Mutating an antibody Fv against a Pseudomonas DUF1652 protein

The target is a small DUF1652 domain-containing protein from Pseudomonas. Its site combines helical surface, both hydrophobic and polar, with neighbouring loops.

Target sequence: MFLSALELRNIIESSFLPKRCQCTLTPELSMTIKVYSDRETDHLDLIKTGIDAKHLNGCREINELITELREDMQKRADVQPLHPDRKAL

Starting Fv: VH: QVQLVESGGNVVQPGRSLRLSCTASGFTVELYNIHWVRQAPDKGLEWVAIIQLLSDEKFYADSVKGRFTISRDNSKDTLYLQMNSLRAEDTAVYYCAKIDVTTDPLVNSPVWGQGTTVTVSS VL: DIQMTQSPSTLSASVGDRVTITCRASQSVRSWLAWYQQKPGKAPKLLIYKASSLESGVPSRFSGSGSGTEFTLTISGLQPDDFATYYCQQQYSLATFGQGTKVEIK

The two are predicted to dock like this:
């Protein structure tokens, strides 16, 4: 299955329920993903820049990326649970 | 061409179970977040459940947690809502809907089914 | 967990009137708010997405404004076809709907 850049961004943005996600893509296919906190709307739980989107062509590759990003968010939450006023990057 | 069709609504007694189906045509159901939304007679819309695209993660309204289960069969482009321990307040028209909005307006066209009616009464 | 409160619950207006419906969120939803129109026996119809963007095919007399916690839907020059119930829906985290506003034509 081949996905357009628009389809890719929409799939990524819909992959982090219950959290809002914003995905942007440069003409060079460099992707930035921001995942907003569902508890504090001005905070980011994750920001990842410089993602190479050239090879995100199917469900497997996209799901692997999303899984990695969810693990990164969980690792951040586990390390920083005692800072209630922590701000996103 | 893009369509969602609900089925399985019925009249049942309290405490019984019922399974609703939502069949998609014209798109791949696995690639979209699909919601169940219900509307009791002469009442407003109430969000019920969602199954997340690809990962199958599931979320429920507090009013149905523990009683309802959403699932997806990607080979049939079909979602299910298993409703257990039904109560009179679950009486509603049940819709499935592709209604998530992203930043790209070209893919923000919503799809609603026409609904299937569940009546829970003694 | 985001609660959506609409006001008024019912309003009566004449053809040609300007009507305003308000929706308030329990926490900021930024601009992630939609407005729907629903007529009896029909599924909801999207009017406005992203707080202020008009859906294709929707008459320009409908407009939306607001951000954060407070939003409005305005119908300028009410028409007979606008007799319906209107819902706001936040789309910031999952989905929750306002309780609805019934617009009755005098």
């Amino acid at each position: 299955m081949f996905l357009s850049a628009l389809e890719l961004r929409n799939i990524i943005e819909s992959s982090f329920l219950p959290k809002r996600c914003q995905c942007t893509l440069t003409p060079e296919l460099s992707m930035t993903i921001k995942v907003y906190s569902d508890r504090e709307t001005d905070h980011l739980d994750l920001i990842k820049t410089g993602i190479d989107a050239k090879h995100l062509n199917g469900c497997r590759e996209i799901n692997e990326l999303i899984t990695e990003l969810r693990e990164d968010m969980q690792k951040r939450a586990d390390v920083q649970p005692l800072h209630p006023d922590r701000k996103a990057l | 061409q893009v369509q969602l069709v609900e089925s399985g609504g019925n009249v049942v007694q309290p405490g019984r179970s019922l399974r609703l189906s939502c069949t998609a045509s014209g798109f791949t159901v696995e690639l979209y977040n699909i919601h169940w939304v219900r509307q009791a007679p002469d009442k407003g819309l109430e969000w019920v459940a969602i199954i997340q695209l690809l990962s199958d993660e599931k979320f429920y309204a507090d009013s149905v947690k523990g009683r309802f289960t959403i699932s997806r069969d990607n080979s049939k482009d079909t979602l299910y809502l298993q409703m257990n321990s039904l109560r009179a307040e679950d009486t509603a028209v049940y819709y499935c809907a592709k209604i998530d909005v992203t930043t790209d307006p070209l893919v923000n066209s919503p799809v609603w089914g026409q609904g299937t009616t569940v009546t829970v009464s003694s | 967990d985001i609660q959506m409160t609409q006001s008024p619950s019912t309003l009566s207006a004449s053809v040609g009137d300007r009507v305003t419906i308000t929706c308030r969120a329990s926490q900021s939803v930024r601009s992630w708010l939609a407005w729907y129109q629903q007529k009896p026996g029909k599924a909801p119809k999207l009017l406005i997405y992203k707080a202020s963007s008009l859906e294709s095919g929707v008459p320009s007399r409908f407009s939306g404004s607001g951000s954060g916690t407070e939003f409005t839907l305005t119908i300028s020059g009410l028409q007979p076809d606008d007799f319906a119930t209107y819902y706001c829906q936040q789309q910031y985290s999952l989905a929750t709907f306002g309780q609805g506003t019934k617009v009755e034509i005098k």

The helices supply Ile11, Ser14, Ser15, Cys59, Ile62, Ile66 and Arg70, among others, while the loops supply Leu17, Pro18, Arg20 and Asp42. Binder residues always carry VH or VL here, and unprefixed residues are the target's. Numbering is sequential along each chain, with no antibody scheme.

All structures and outcomes below are computed rather than measured. Each mutant is built on the best design so far, called the template.

If VH Gln52Val and VH Val107Gly go ahead, the template is predicted to remain the better binder. VH Gln52 hydrogen-bonds to the backbone of Ser15, Phe16 and Leu17, whereas valine has no polar tip and only grazes that area. Glycine also gives up packing against Asn10. Either loss could be responsible.

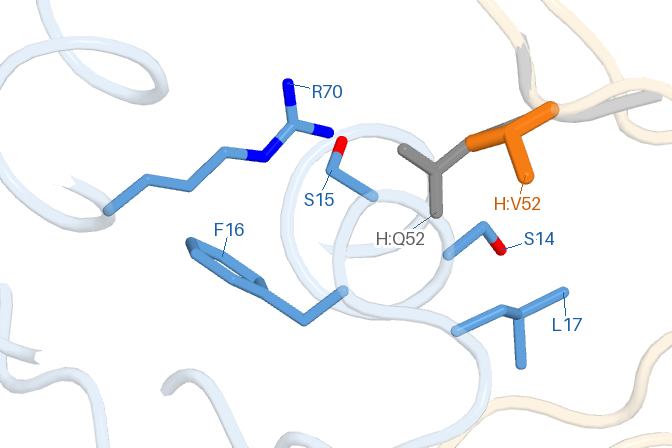
VH Gln52Val beside Ser15, Phe16 and Leu17, with the old side chain gray, the new one orange and target residues blue. Dashes in these pictures mark polar contacts in a single prediction; the text counts only contacts that most of the models share.

The mutant with VH Leu53Gln and VL Ser93Gly should bind about as avidly as the template, by prediction. Where leucine rests on Ile11 and Ser14, glutamine hydrogen-bonds to Ser15 and the Ile11 backbone. Meanwhile, the bond from VL Ser93 to the Pro18 backbone disappears. Gain and loss may cancel, and neither mutation is kept.

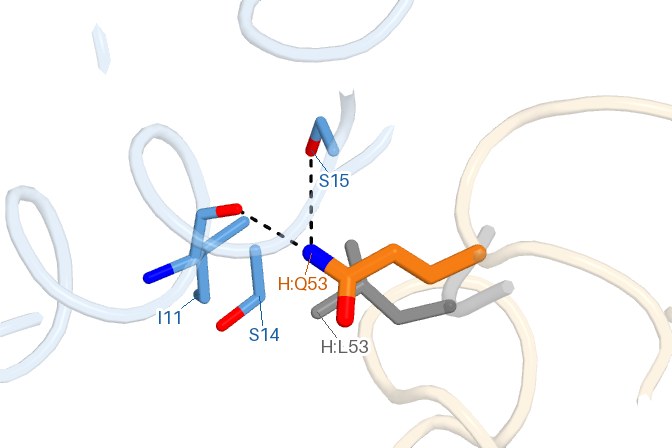
VH Leu53Gln with Ile11, Ser14 and Ser15.

Against the template, VH Leu53Asn is predicted to give a better binder. Asparagine hydrogen-bonds to Ser15 and the Ile11 backbone, and its own backbone bonds to Arg70. VH Leu31 and VH Tyr32 also settle against Ile11, though some contacts elsewhere lapse. A compact amide seems to suit these polar groups, which leucine's side chain cannot satisfy. This becomes the template.

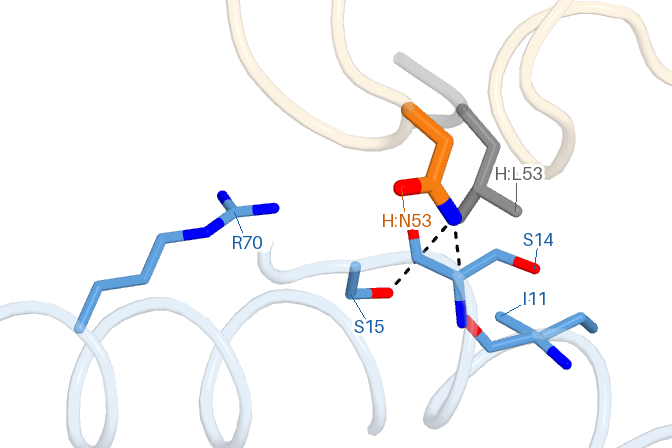
VH Leu53Asn among Ile11, Ser14, Ser15 and Arg70.

When VH Asn33Asp and VH Asn53Thr are introduced, predicted binding declines sharply. The template's asparagines bond to the backbone of Ser14 and Ile11, respectively. The mutant cannot be placed reliably, so any explanation is tentative, but aspartate lacks the amide's hydrogen-bond donor and threonine has less reach. Both are dropped.

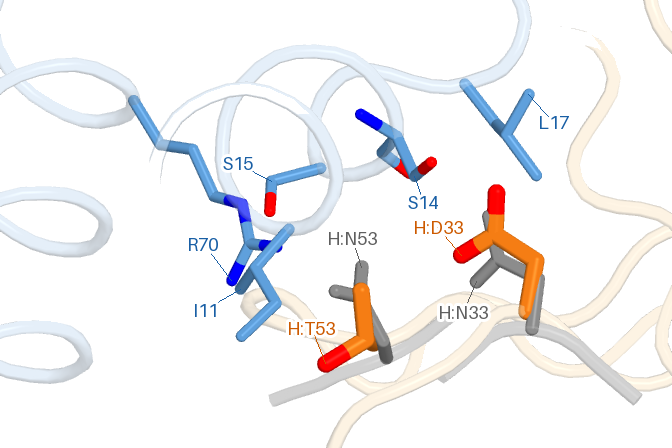
VH Asn53Thr and VH Asn33Asp near Ile11, Ser14 and Ser15, with the mutant laid onto the template's pose.

VL Ser93Asp leaves the modelled hold on the target much looser than the template's. Serine's bond to the Pro18 backbone gives way to a glancing contact. The salt bridge from VL Arg30 to Asp42 also goes, as does VL Tyr92 packing against Arg20. Since the earlier glycine mutant loses the same backbone bond without an overall penalty, the added charge or bulk may be the problem. Serine stays.

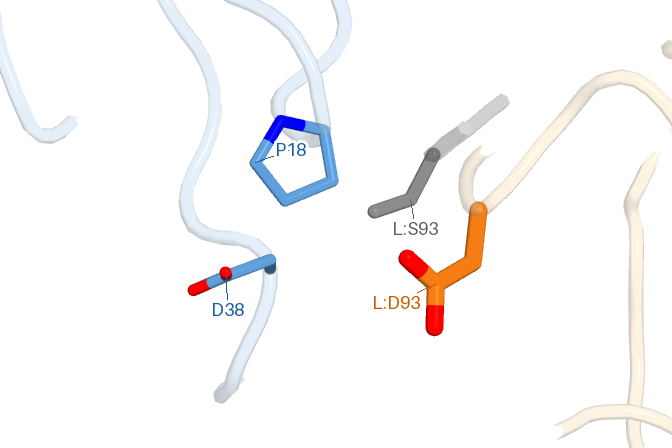
VL Ser93Asp with Pro18 and Asp38.

If VH Tyr32Arg, VH Asn53Lys and VL Tyr92Asp go in together, the template is expected to be the far better binder. Charges replace side chains that engage Glu7, Ile11, Ser15 and Arg20. No trustworthy complex emerges, so the contacts cannot say which mutation matters most, and the template stands.

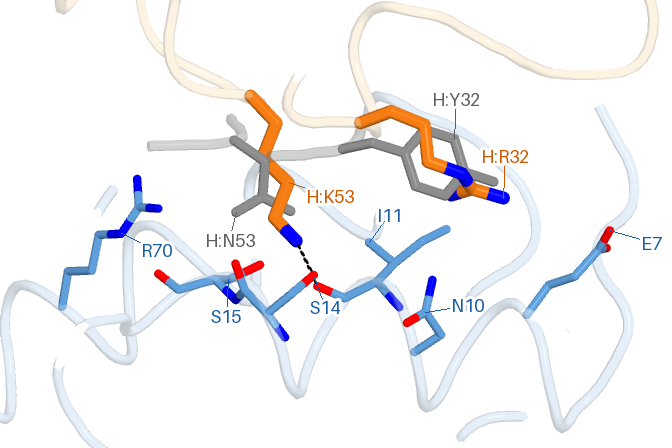
VH Asn53Lys and VH Tyr32Arg with Glu7, Ile11 and Ser15.

The mutant with VH Val101Ile and VH Asp104Ser is predicted to bind more avidly than the template. Neither old residue has a stable contact in the template. The serine now hydrogen-bonds to Asn10, the isoleucine brushes Arg20, and VH Thr103 engages Glu13, although VH Asn53 loses its bond to Ile11. The pair may seat CDR-H3 better against the helix, and both carry forward.

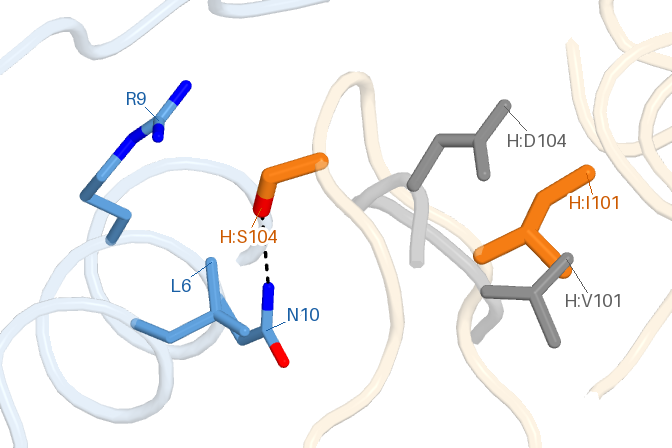
VH Asp104Ser and VH Val101Ile, shown with Leu6, Arg9 and Asn10.

Against this template, VH Leu54Phe is predicted to leave binding essentially unchanged. Leucine already lies against Ile62, Asn63 and Ile66, and phenylalanine extends that to Cys59. The patch apparently has room for a ring without rewarding it here, so the mutation is set aside.

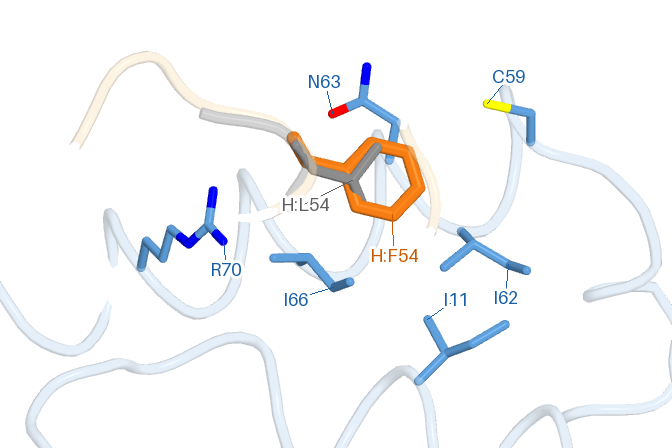
VH Leu54Phe facing Cys59, Ile62, Asn63 and Ile66.

When VH Gln52Ile, VH Leu54Phe and VH Asp56Gly are introduced together, computed binding improves. Isoleucine gives up glutamine's bonds to the target backbone but keeps the packing against Ser15 and Leu17. The phenylalanine covers Ile11 as well as Cys59, Ile62, Asn63 and Ile66. VH position 56 makes no lasting contact before or after, yet neighbouring VH Glu57 gains a salt bridge to Arg70. Glycine may let CDR-H2 rearrange, but no single mutation can take the credit. All three enter the template.

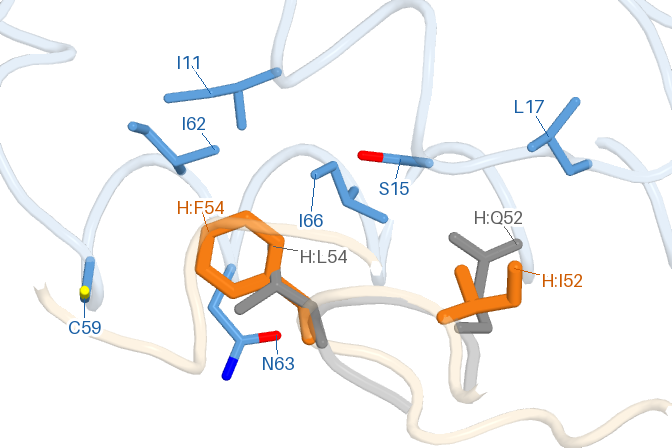
VH Leu54Phe and VH Gln52Ile with Ile11, Ser15, Leu17, Ile62 and Ile66.

VH Leu31Tyr with VH Phe59Ala leaves the predicted grip far looser than the template's. Tyrosine keeps leucine's contacts with Met1, Ile11 and Cys59 and adds Leu3. Alanine, however, abandons Pro18, and VL Leu94 loses it too. Aromatic rings pack well against proline, so uncovering Pro18 is a plausible cause, though the tyrosine could contribute. Neither is kept.

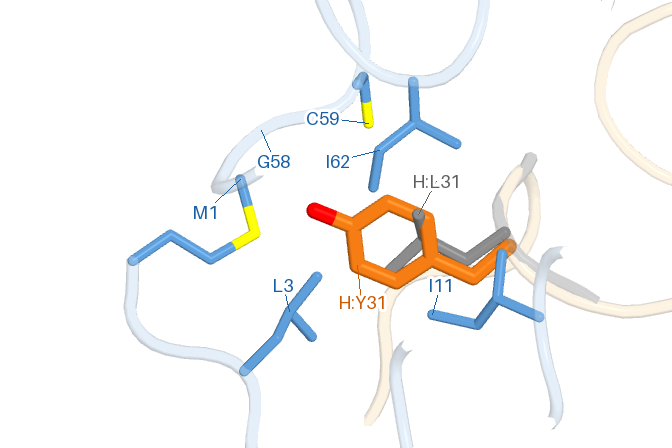
VH Leu31Tyr near Met1, Leu3, Ile11 and Cys59.

If VL Trp32Tyr goes ahead, the template is expected to be roughly matched as a binder. Either ring lies against Arg20, which suggests that an aromatic face is enough to support this arginine. The template keeps tryptophan.

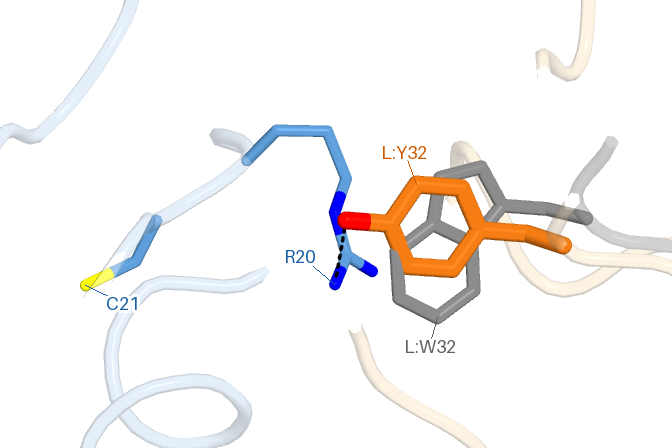
VL Trp32Tyr beside Arg20 and Cys21.

The mutant with VH Asn53Tyr, VH Ser104Lys and VL Tyr92Asp is predicted to bind far less avidly than the template. It removes the amide that bonds to Ile11 and Ser15, along with side chains that touch the target only lightly. Tyrosine may be too bulky in asparagine's place, but with no dependable model of the complex that remains a guess. All three are discarded.

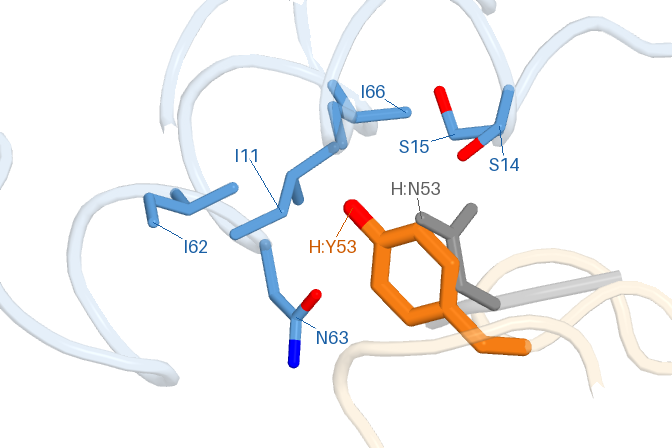
VH Asn53Tyr with Ile11, Ser14, Ser15 and Ile66.

Against the template, VH Pro105Ala is predicted to give an equivalent binder. Proline has no consistent contact, and alanine only skims Asn10. VH Thr103 picks up Cys21 and Gln22 while VL Leu94 loses Pro18, perhaps an even trade. Proline stays.

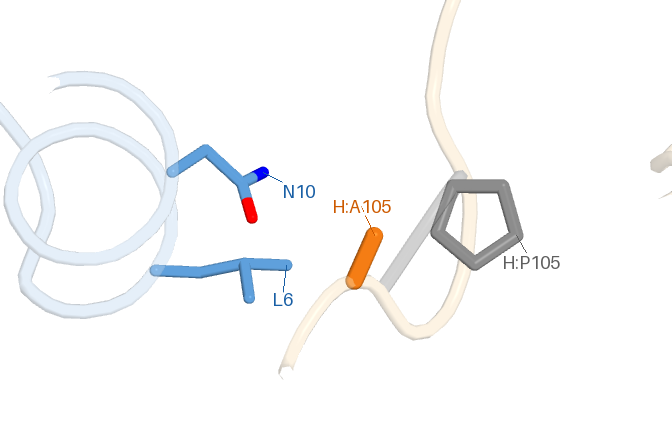
VH Pro105Ala near Leu6 and Asn10, with the template laid onto the mutant's pose.

When VH Thr28Leu is introduced, modelled binding holds steady. Threonine's faint contacts with Met1 and Cys59 become firmer packing against Met1. A chain terminus is often mobile, which may be why this earns nothing. The template is unchanged.

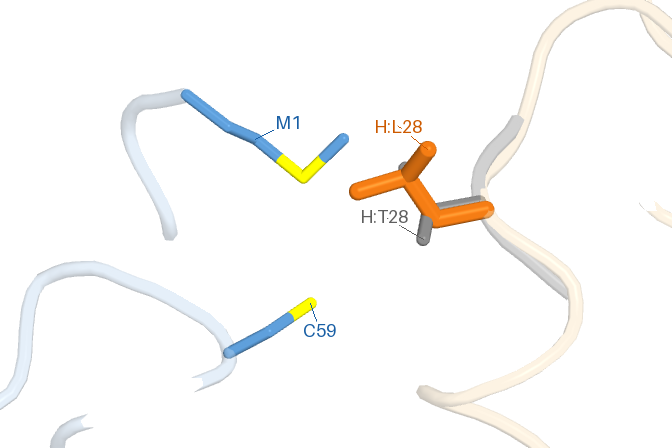
VH Thr28Leu with Met1 and Cys59.

VH Ser104Ala leaves the predicted hold about as it was. In this template the serine only brushes Leu6 and Asn10, and alanine rests against Arg9 instead. The hydroxyl therefore seems dispensable here, but with no gain, serine is retained.

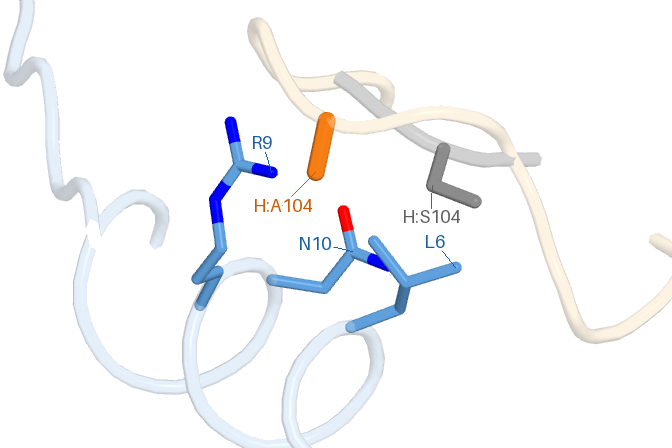
VH Ser104Ala near Leu6, Arg9 and Asn10, with the template laid onto the mutant's pose.

The best design overall carries the VH mutations Gln52Ile, Leu53Asn, Leu54Phe, Asp56Gly, Val101Ile and Asp104Ser, with VL unchanged. It is predicted to bind far better than the starting Fv, through a confidently modelled interface.

Final Fv: VH: QVQLVESGGNVVQPGRSLRLSCTASGFTVELYNIHWVRQAPDKGLEWVAIIINFSGEKFYADSVKGRFTISRDNSKDTLYLQMNSLRAEDTAVYYCAKIDITTSPLVNSPVWGQGTTVTVSS VL: DIQMTQSPSTLSASVGDRVTITCRASQSVRSWLAWYQQKPGKAPKLLIYKASSLESGVPSRFSGSGSGTEFTLTISGLQPDDFATYYCQQQYSLATFGQGTKVEIK

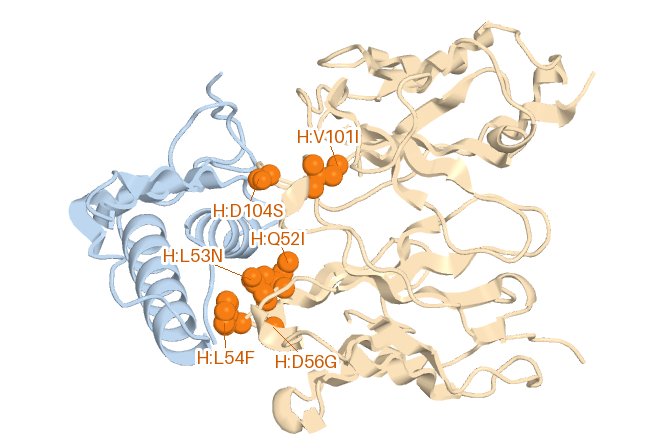
The whole final complex, with the target pale blue, the binder pale orange and side chains that differ from the start as orange spheres.

For this target, the predictions favor a CDR-H2 that mixes hydrophobic packing with a well-placed amide. The clearest single gain is VH Asn53, facing Ser15 and the Ile11 backbone. Beside it, VH Ile52 against Leu17 and VH Phe54 across the Ile11, Ile62 and Ile66 patch are favored in combination with VH Gly56, while VH Glu57 pairs with Arg70. In CDR-H3, a small neutral residue at VH 104 does well alongside VH Ile101.

The predictions also favor keeping hydrophobic VH Leu31 on Ile11, the VH Asn33 amide at Ser14, VH Phe59 and VL Leu94 over Pro18, an aromatic at VL 32 against Arg20, and VL Arg30 opposite Asp42. They disfavor aspartate at VL 93. Threonine, lysine or tyrosine at VH 53, aspartate at VL 92 and alanine at VH 59 also warrant caution, though each appears only alongside other mutations.